A nanobody against a bacterial VOC family protein

The target is a VOC family protein from bacteria, possibly a single domain of it: MNPPSSPARILAYDHIGIRVSDRRRAMAFYQALGFVESASFPLFEANEMLSPDGVRINLIFNGARTRDAHNVLLDAPVKRPGMTHPAFIVDDLQALQRWLGEEGIVITEGPHHIGPRRVALFIRDPDGNVLEFNQLVEGDAQ

The starting binder is this nanobody, numbered sequentially along its chain: QVQLQESGGGLVQAGGSLRLSCAASGSLSKFRYVGWYRQAPGKQREFVAISFLGRIYYAGSVKGRFTISRDNAKNTVYLQMNSLEPEDTAVYYCNVLRKLEQYWGQGTQVTVSA

Computed backbone of the complex, before any changes:
Amino acid sequence: MNPPSSPARILAYDHIGIRVSDRRRAMAFYQALGFVESASFPLFEANEMLSPDGVRINLIFNGARTRDAHNVLLDAPVKRPGMTHPAFIVDDLQALQRWLGEEGIVITEGPHHIGPRRVALFIRDPDGNVLEFNQLVEGDAQ
Amino acid sequence: QVQLQESGGGLVQAGGSLRLSCAASGSLSKFRYVGWYRQAPGKQREFVAISFLGRIYYAGSVKGRFTISRDNAKNTVYLQMNSLEPEDTAVYYCNVLRKLEQYWGQGTQVTVSA
């Protein structure tokens, strides 16, 4: 009788892929958020972007250009199933908000509370992909 | 419009040091993103060091050997490169980002001989 094997474990979240239409424009946008290119995959028209604190995304450069900031899932009158957006934790949402203003990046929603211990804001990249940023905050003592 | 000019490259023996300078035509204090990148022959341009929103980040291959700094009064970004290795041979580029536009210098050659 063979000994039982251990089941495989999902150990961590690794990254999300984000399809974009223009490499130069997308690179400038995601670099403005603190990401740098850590690897390139030319055969897949993609790269890896890494924040200095280890957050990883992939950009996939084969997207068709759409109208600026238009999101094919969220802006359509028919709500089709799909992945809508990644969300990130930041240490200082107010500092991020000021920086986004300096870069001319429009905040499309928030800041507002999502529950008592979380404040969130939303932006869009140049292709209309939605990004959410959260700061974990202390709730009021009751 | 920002113009960037790198200087300080050259030939150096392994284990040596160089200090690169990048002069900016405008006030450097307005740029919350400044960095150094490099491109070796036949390779893609790669990140070396950035100063971003008051924080400093290095590529793993140069961490502990290279130091980015800036002097806002002189409108100059520096890259101090110590303990140079032949693998550091590349054209080094200064980079700033503002209003979602990237600005690049023309580059300065660094060659590290064995």

However plausible they look, the structures and binding effects described here are computed predictions, not measurements.

We begin with two substitutions in the binder, Y33N in CDR1 and I56T in CDR2, and predicted affinity rises. The binder's Tyr33 rests against Gln31, in a target helix. The smaller Asn33 makes a hydrogen bond to the backbone of that glutamine and lies against the target's Trp99, while the binder's Asn95 gains its own hydrogen bond to Gln31. Position 56 has no lasting contact with the target before or after. The new polar contacts offer a likely explanation, but we cannot divide the credit between substitutions made together. Both are carried forward.

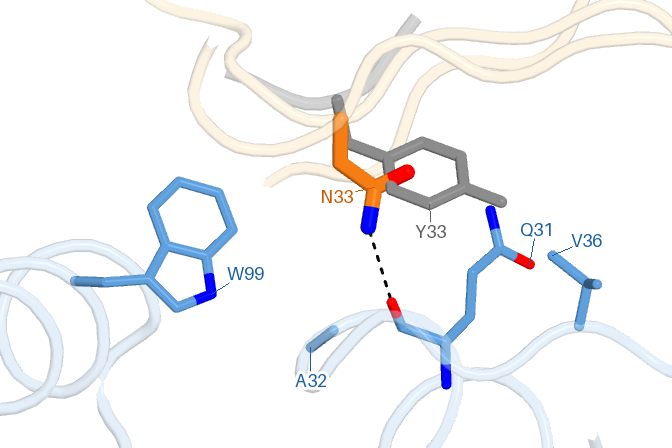
Y33N beside the target's Gln31, Ala32, Val36 and Trp99, with the old side chain in gray, the new one in orange and target residues in blue. Only one of the repeated predictions is pictured each time, with dashes for its possible hydrogen bonds; the discussion ignores those that don't recur across predictions.

Next comes N95S in CDR3, which is expected to reduce affinity. The binder's Asn95 hydrogen-bonds to the target's Gln31, whereas Ser95 makes no consistent contact. Serine can form hydrogen bonds too, but it is shorter and probably cannot span the gap. We keep Asn95.

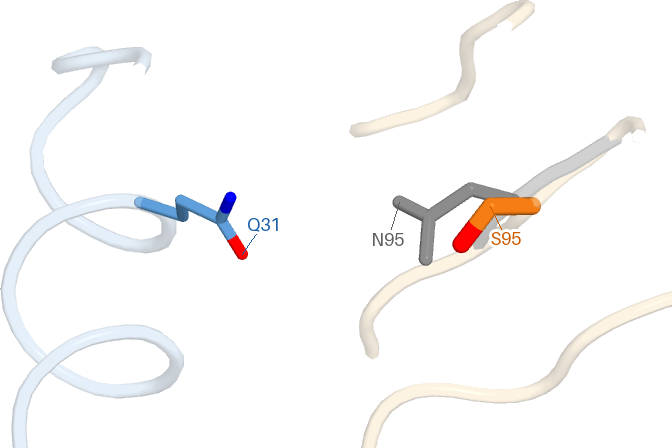
N95S with the target's Gln31.

Further along CDR3, K99R is predicted to be advantageous. The binder's Lys99 lies against the target's Glu102 and hydrogen-bonds to its backbone, while the lysine's own backbone bonds to the target's Glu103. Arg99 retains only the bond to Glu103. Its more widely spread positive charge may suit this acidic stretch of helix, but the contacts themselves do not explain the gain. Arg99 joins the best design so far.

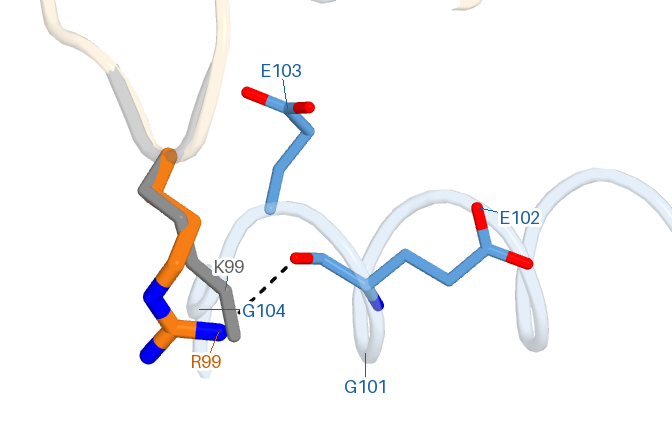
K99R near the target's Gly101, Glu102, Glu103 and Gly104.

With Q102H, also in CDR3, predicted affinity falls sharply. Both glutamine and histidine at this binder position hydrogen-bond to the target's Gln31, so the visible differences lie elsewhere. In CDR2, Phe52 loses touch with the target's Ala32, and Tyr57 leaves the target's Pro52, which the binder's Arg55 now meets. Perhaps the rigid ring can make the hydrogen bond only if the whole nanobody shifts a little. Gln102 stays.

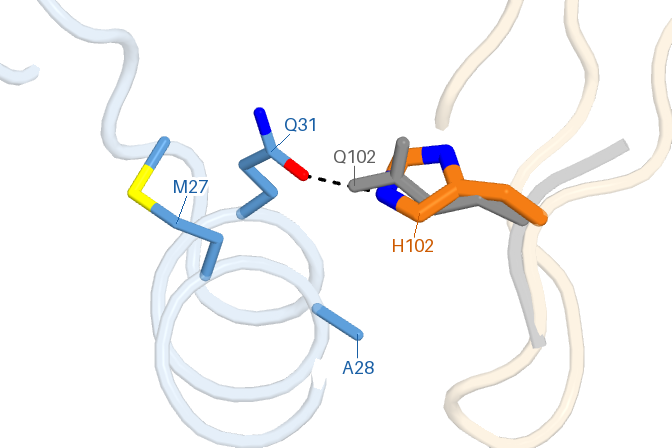
Q102H alongside the target's Met27, Ala28 and Gln31.

Now consider L100H in CDR3, a step predicted to be severely damaging. The binder's Leu100 nestles against the target's Phe29 and Ile105, and its backbone hydrogen-bonds to the target's Glu103. With histidine, the nanobody can no longer be placed reliably on the target, so we have no new contacts to inspect. A flat, polar ring is presumably a poor match for a hydrophobic spot that accommodates leucine. We retain Leu100.

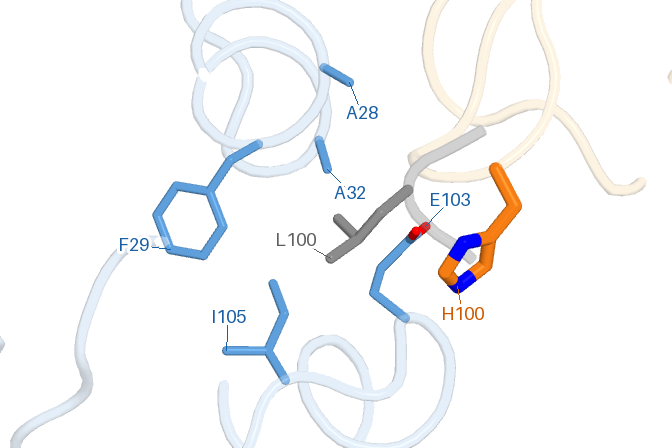
L100H among the target's Ala28, Phe29, Ala32, Glu103 and Ile105.

In CDR2, F52M is expected to reduce affinity greatly. The ring of the binder's Phe52 covers the target's Ala32, Leu33, Gly34 and Trp99, where a helix gives way to a loop. Met52 abandons that patch and only grazes the target's Pro52. Methionine is hydrophobic as well, which suggests that what is missing is the flat, rigid face of a ring. This substitution is dropped.

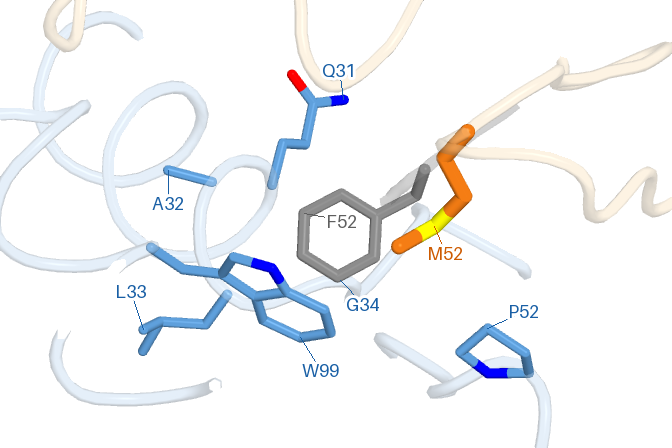
F52M with the target's Gln31, Ala32, Leu33, Gly34, Pro52 and Trp99.

We return to CDR3 for L100F, and predicted affinity falls steeply. Where the binder's leucine fits against the target's Phe29 and Ile105, phenylalanine leaves the complex without a trustworthy arrangement. Since this ring is nonpolar, polarity alone cannot account for both it and histidine. The shared problem is more likely shape, with a ring crowding the site and perhaps disturbing the backbone bond to the target's Glu103. Leu100 remains.

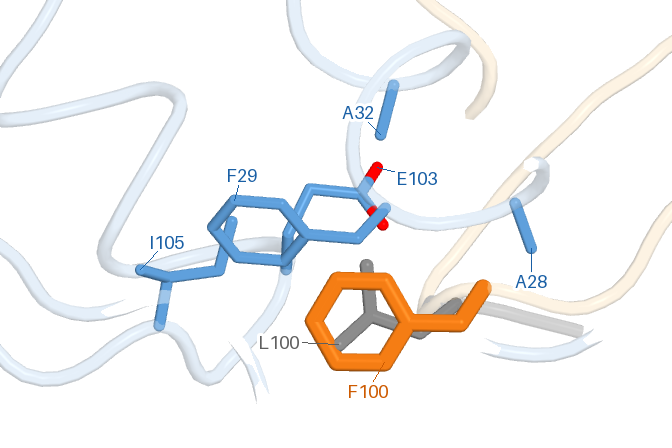
L100F among the target's Ala28, Phe29, Ala32, Glu103 and Ile105.

The CDR2 substitution R55N is predicted to be highly damaging. In the best design so far, the binder's Arg55 forms a salt bridge with Asp53 in a target loop; in the starting design its partner is the target's Asp91. With Asn55, no dependable binding mode emerges. Asparagine has neither the charge nor the reach of arginine, and either could matter beside these aspartates. We keep Arg55.

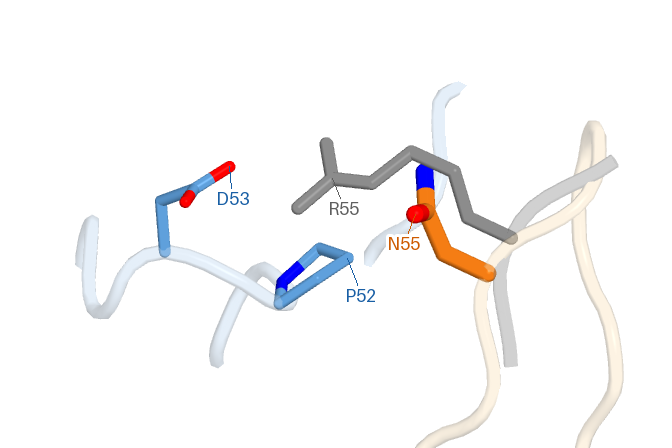
R55N next to the target's Pro52 and Asp53.

Back at the binder's position 52, F52H is expected to enhance affinity. His52 still lies on the target's Gly34 and Trp99, although it gives up the contacts that phenylalanine makes with Ala32 and Leu33. Nearby, the binder's Asn33 gains a further hydrogen bond to the target's Gln31. Set beside the methionine result, this suggests that a flat ring matters here more than hydrophobicity, and that a smaller ring may let Asn33 settle more favorably. His52 is carried forward.

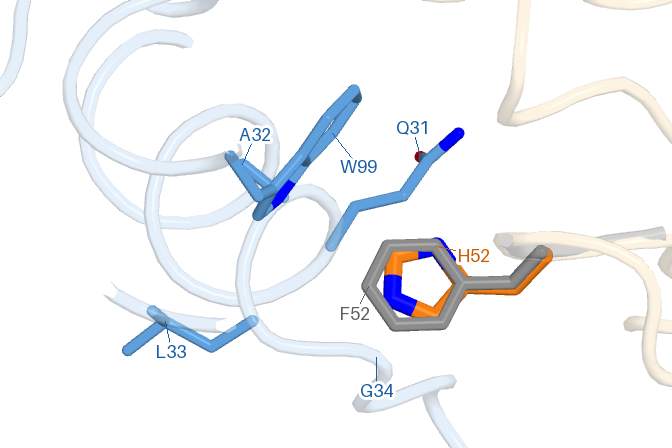
F52H with the target's Gln31, Ala32, Leu33, Gly34 and Trp99.

When Y57K in CDR2 is combined with Q102N in CDR3, predicted affinity falls a long way. Like the tyrosine it replaces, the binder's Lys57 touches the target's Pro52, and it also reaches Leu50; the binder's Arg55 moves against that proline too. Asn102 keeps a hydrogen bond to the target's Gln31 but lacks the packing of Gln102 against Ala28 and Gln31. Meanwhile, the binder's Asn33 and Asn95 both lose hydrogen bonds to Gln31. That disruption is a plausible cause, though this step alone cannot assign it to either substitution. Neither is kept.

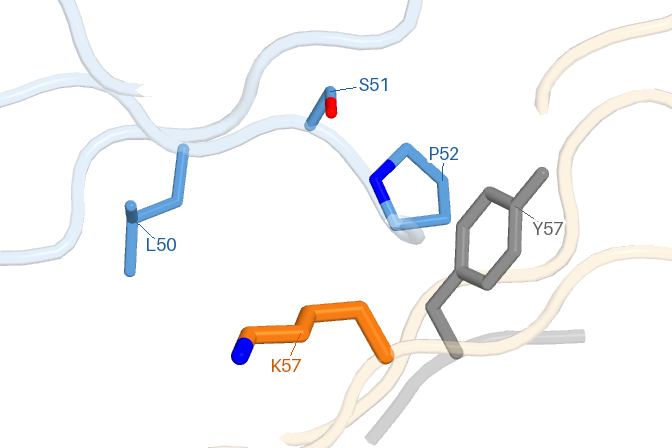
Y57K near the target's Leu50, Ser51 and Pro52.

Pairing R32Y in CDR1 with Y57K is expected to reduce affinity drastically. The binder's Arg32 lies along the target's Trp99 and forms a salt bridge with the target's Glu102, while Tyr57 rests on the target's Pro52. The variant has no reliable placement. Tyrosine at position 32 could in principle pack on a tryptophan but cannot supply the salt bridge, and lysine at 57 removes a ring that suits proline. Either loss might be responsible, and we set both substitutions aside.

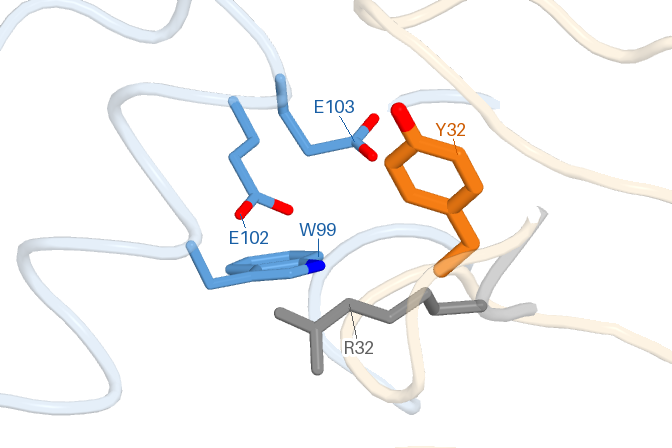
R32Y beside the target's Trp99, Glu102 and Glu103.

The next step joins R32L in CDR1 to L100I in CDR3, and it is predicted to be very damaging. Again the position of the nanobody becomes uncertain. Leu32 has no charge to offer the target's Glu102. Ile100 is as hydrophobic as leucine, but it branches closer to the backbone and may fit differently against the target's Phe29 and Ile105. We cannot separate these effects, so the binder keeps both Arg32 and Leu100.

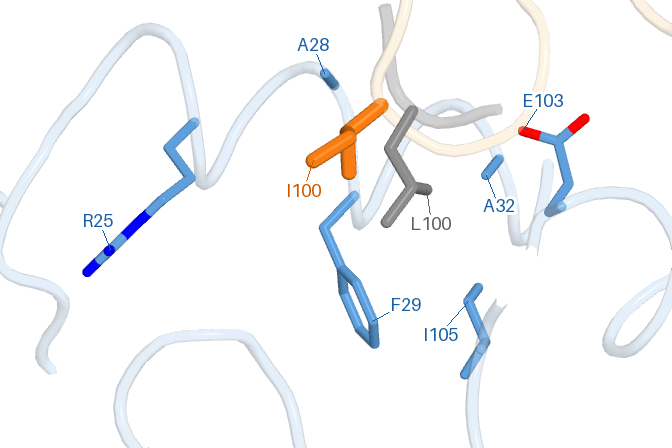
L100I, with the variant laid onto the earlier design's pose, among the target's Arg25, Ala28, Phe29, Ala32, Glu103 and Ile105.

Now we take Q102N by itself, and predicted affinity falls markedly. The binder's Asn102 still hydrogen-bonds to the target's Gln31, but the packing on Ala28 and Gln31 disappears, as do hydrogen bonds from the binder's Asn33 and Asn95 to Gln31. So this substitution is enough to reproduce the disruption we saw when it accompanied Y57K. As with histidine, keeping the local hydrogen bond is insufficient: the length and flexibility of glutamine seem to let the other contacts form alongside it. Gln102 stays.

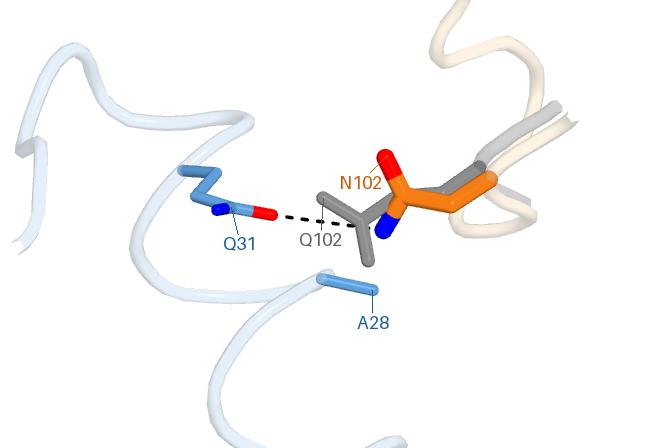
Q102N with the target's Ala28 and Gln31.

Together, F31Y in CDR1 and Y58E in CDR2 are expected to enhance affinity. Neither binder position holds a persistent contact with the target, before or after. What changes is that Tyr37, in the binder's framework, regains the hydrogen bond to the target's Gln31 that it has in the starting design. An indirect effect on loop shape or orientation is possible, but the contacts do not tell us how it would arise or which substitution matters. Both enter the best design so far.

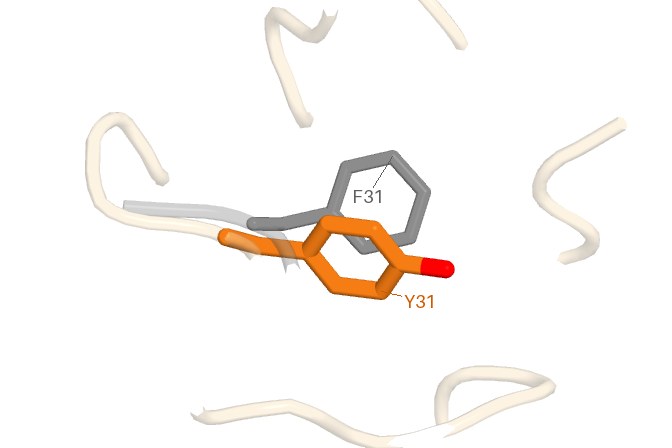
F31Y, with no target residue close enough to be drawn.

In CDR2, I50L is predicted to be tolerated, with affinity essentially unchanged. The binder's Ile50 sits against Val36 on a target strand. Leu50 preserves that contact and also touches the target's Gln31, while the binder's Tyr57 picks up the target's Ser51. Either branched hydrophobic side chain appears to serve, and the added contacts bring no evident benefit. We stay with Ile50.

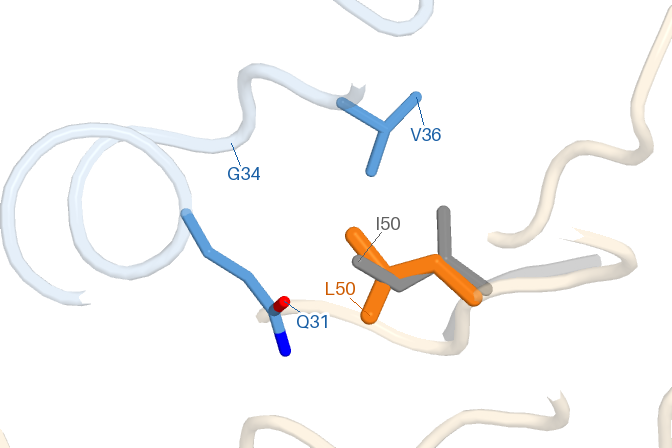
I50L near the target's Gln31, Gly34 and Val36.

For Y57P, also in CDR2, predicted affinity falls heavily. The binder's Tyr57 now lies across the target's Val36 and Pro52, and with proline there is no convincing arrangement of the complex. Proline removes the broad aromatic surface, restricts the backbone and eliminates a backbone hydrogen-bond donor, so it may harm the nanobody's own structure as well as the interface. Tyr57 is retained.

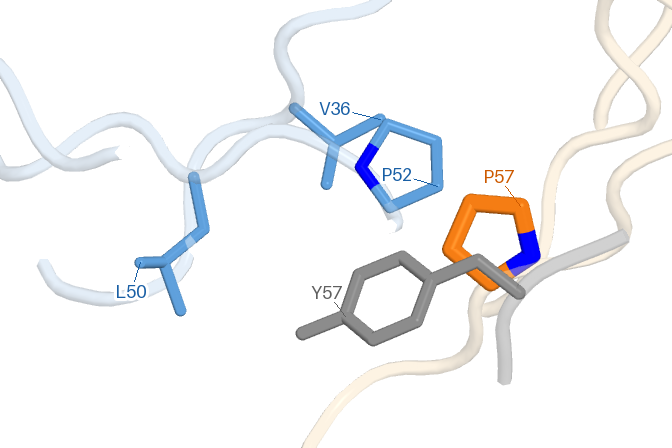
Y57P with the target's Val36, Leu50 and Pro52.

That completes the steps. The best design overall carries F31Y, Y33N, F52H, I56T, Y58E and K99R. It is predicted to bind far better than the starting nanobody, and its interface is modelled with confidence.

Here is its sequence: QVQLQESGGGLVQAGGSLRLSCAASGSLSKYRNVGWYRQAPGKQREFVAISHLGRTYEAGSVKGRFTISRDNAKNTVYLQMNSLEPEDTAVYYCNVLRRLEQYWGQGTQVTVSA

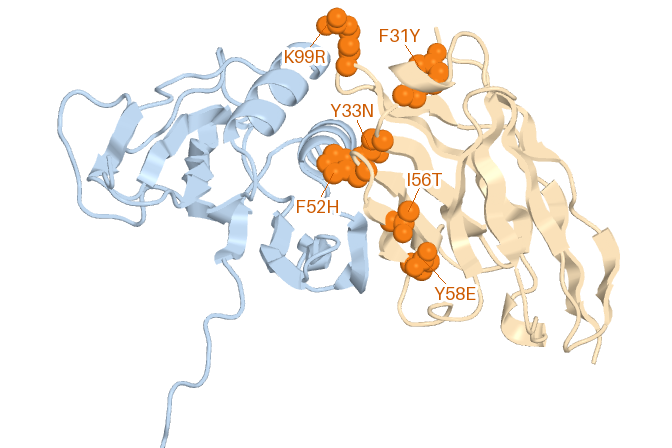
The whole final complex, with the target in pale blue, the binder in pale orange and the side chains that differ from the start as orange spheres.

So what does this target want from a binder? The predictions favor a polar network around the target's Gln31, supplied by the binder's Asn33, Tyr37, Asn95 and Gln102. Reach and shape appear to matter here, since serine at 95 and asparagine or histidine at 102 all reduce predicted affinity.

Around that network, the predictions favor closely fitted packing. That means leucine at binder position 100 against the target's Phe29 and Ile105, and a flat ring at 52, preferably histidine, against the target's Gly34 and Trp99. It also means tyrosine at 57 across the target's Val36 and Pro52, and isoleucine or leucine at 50 on Val36. The binder's Phe47, Leu53 and Leu97 add further packing, though they are never varied.

Charge completes the picture. The predictions favor the binder's Arg55 near the target's Asp53 and Asp91, and arginine over lysine at binder position 99, beside the target's Glu103. The salt bridge from the binder's Arg32 to the target's Glu102 looks worth preserving, although Arg32 is never changed alone, and the one from the binder's Glu101 to the target's Arg24 remains untested. What the predictions argue against in the binder is a ring at 100, methionine at 52, proline at 57, a short neutral side chain at 55, and any substitution that keeps its own hydrogen bond to the target's Gln31 at the expense of the contacts around it.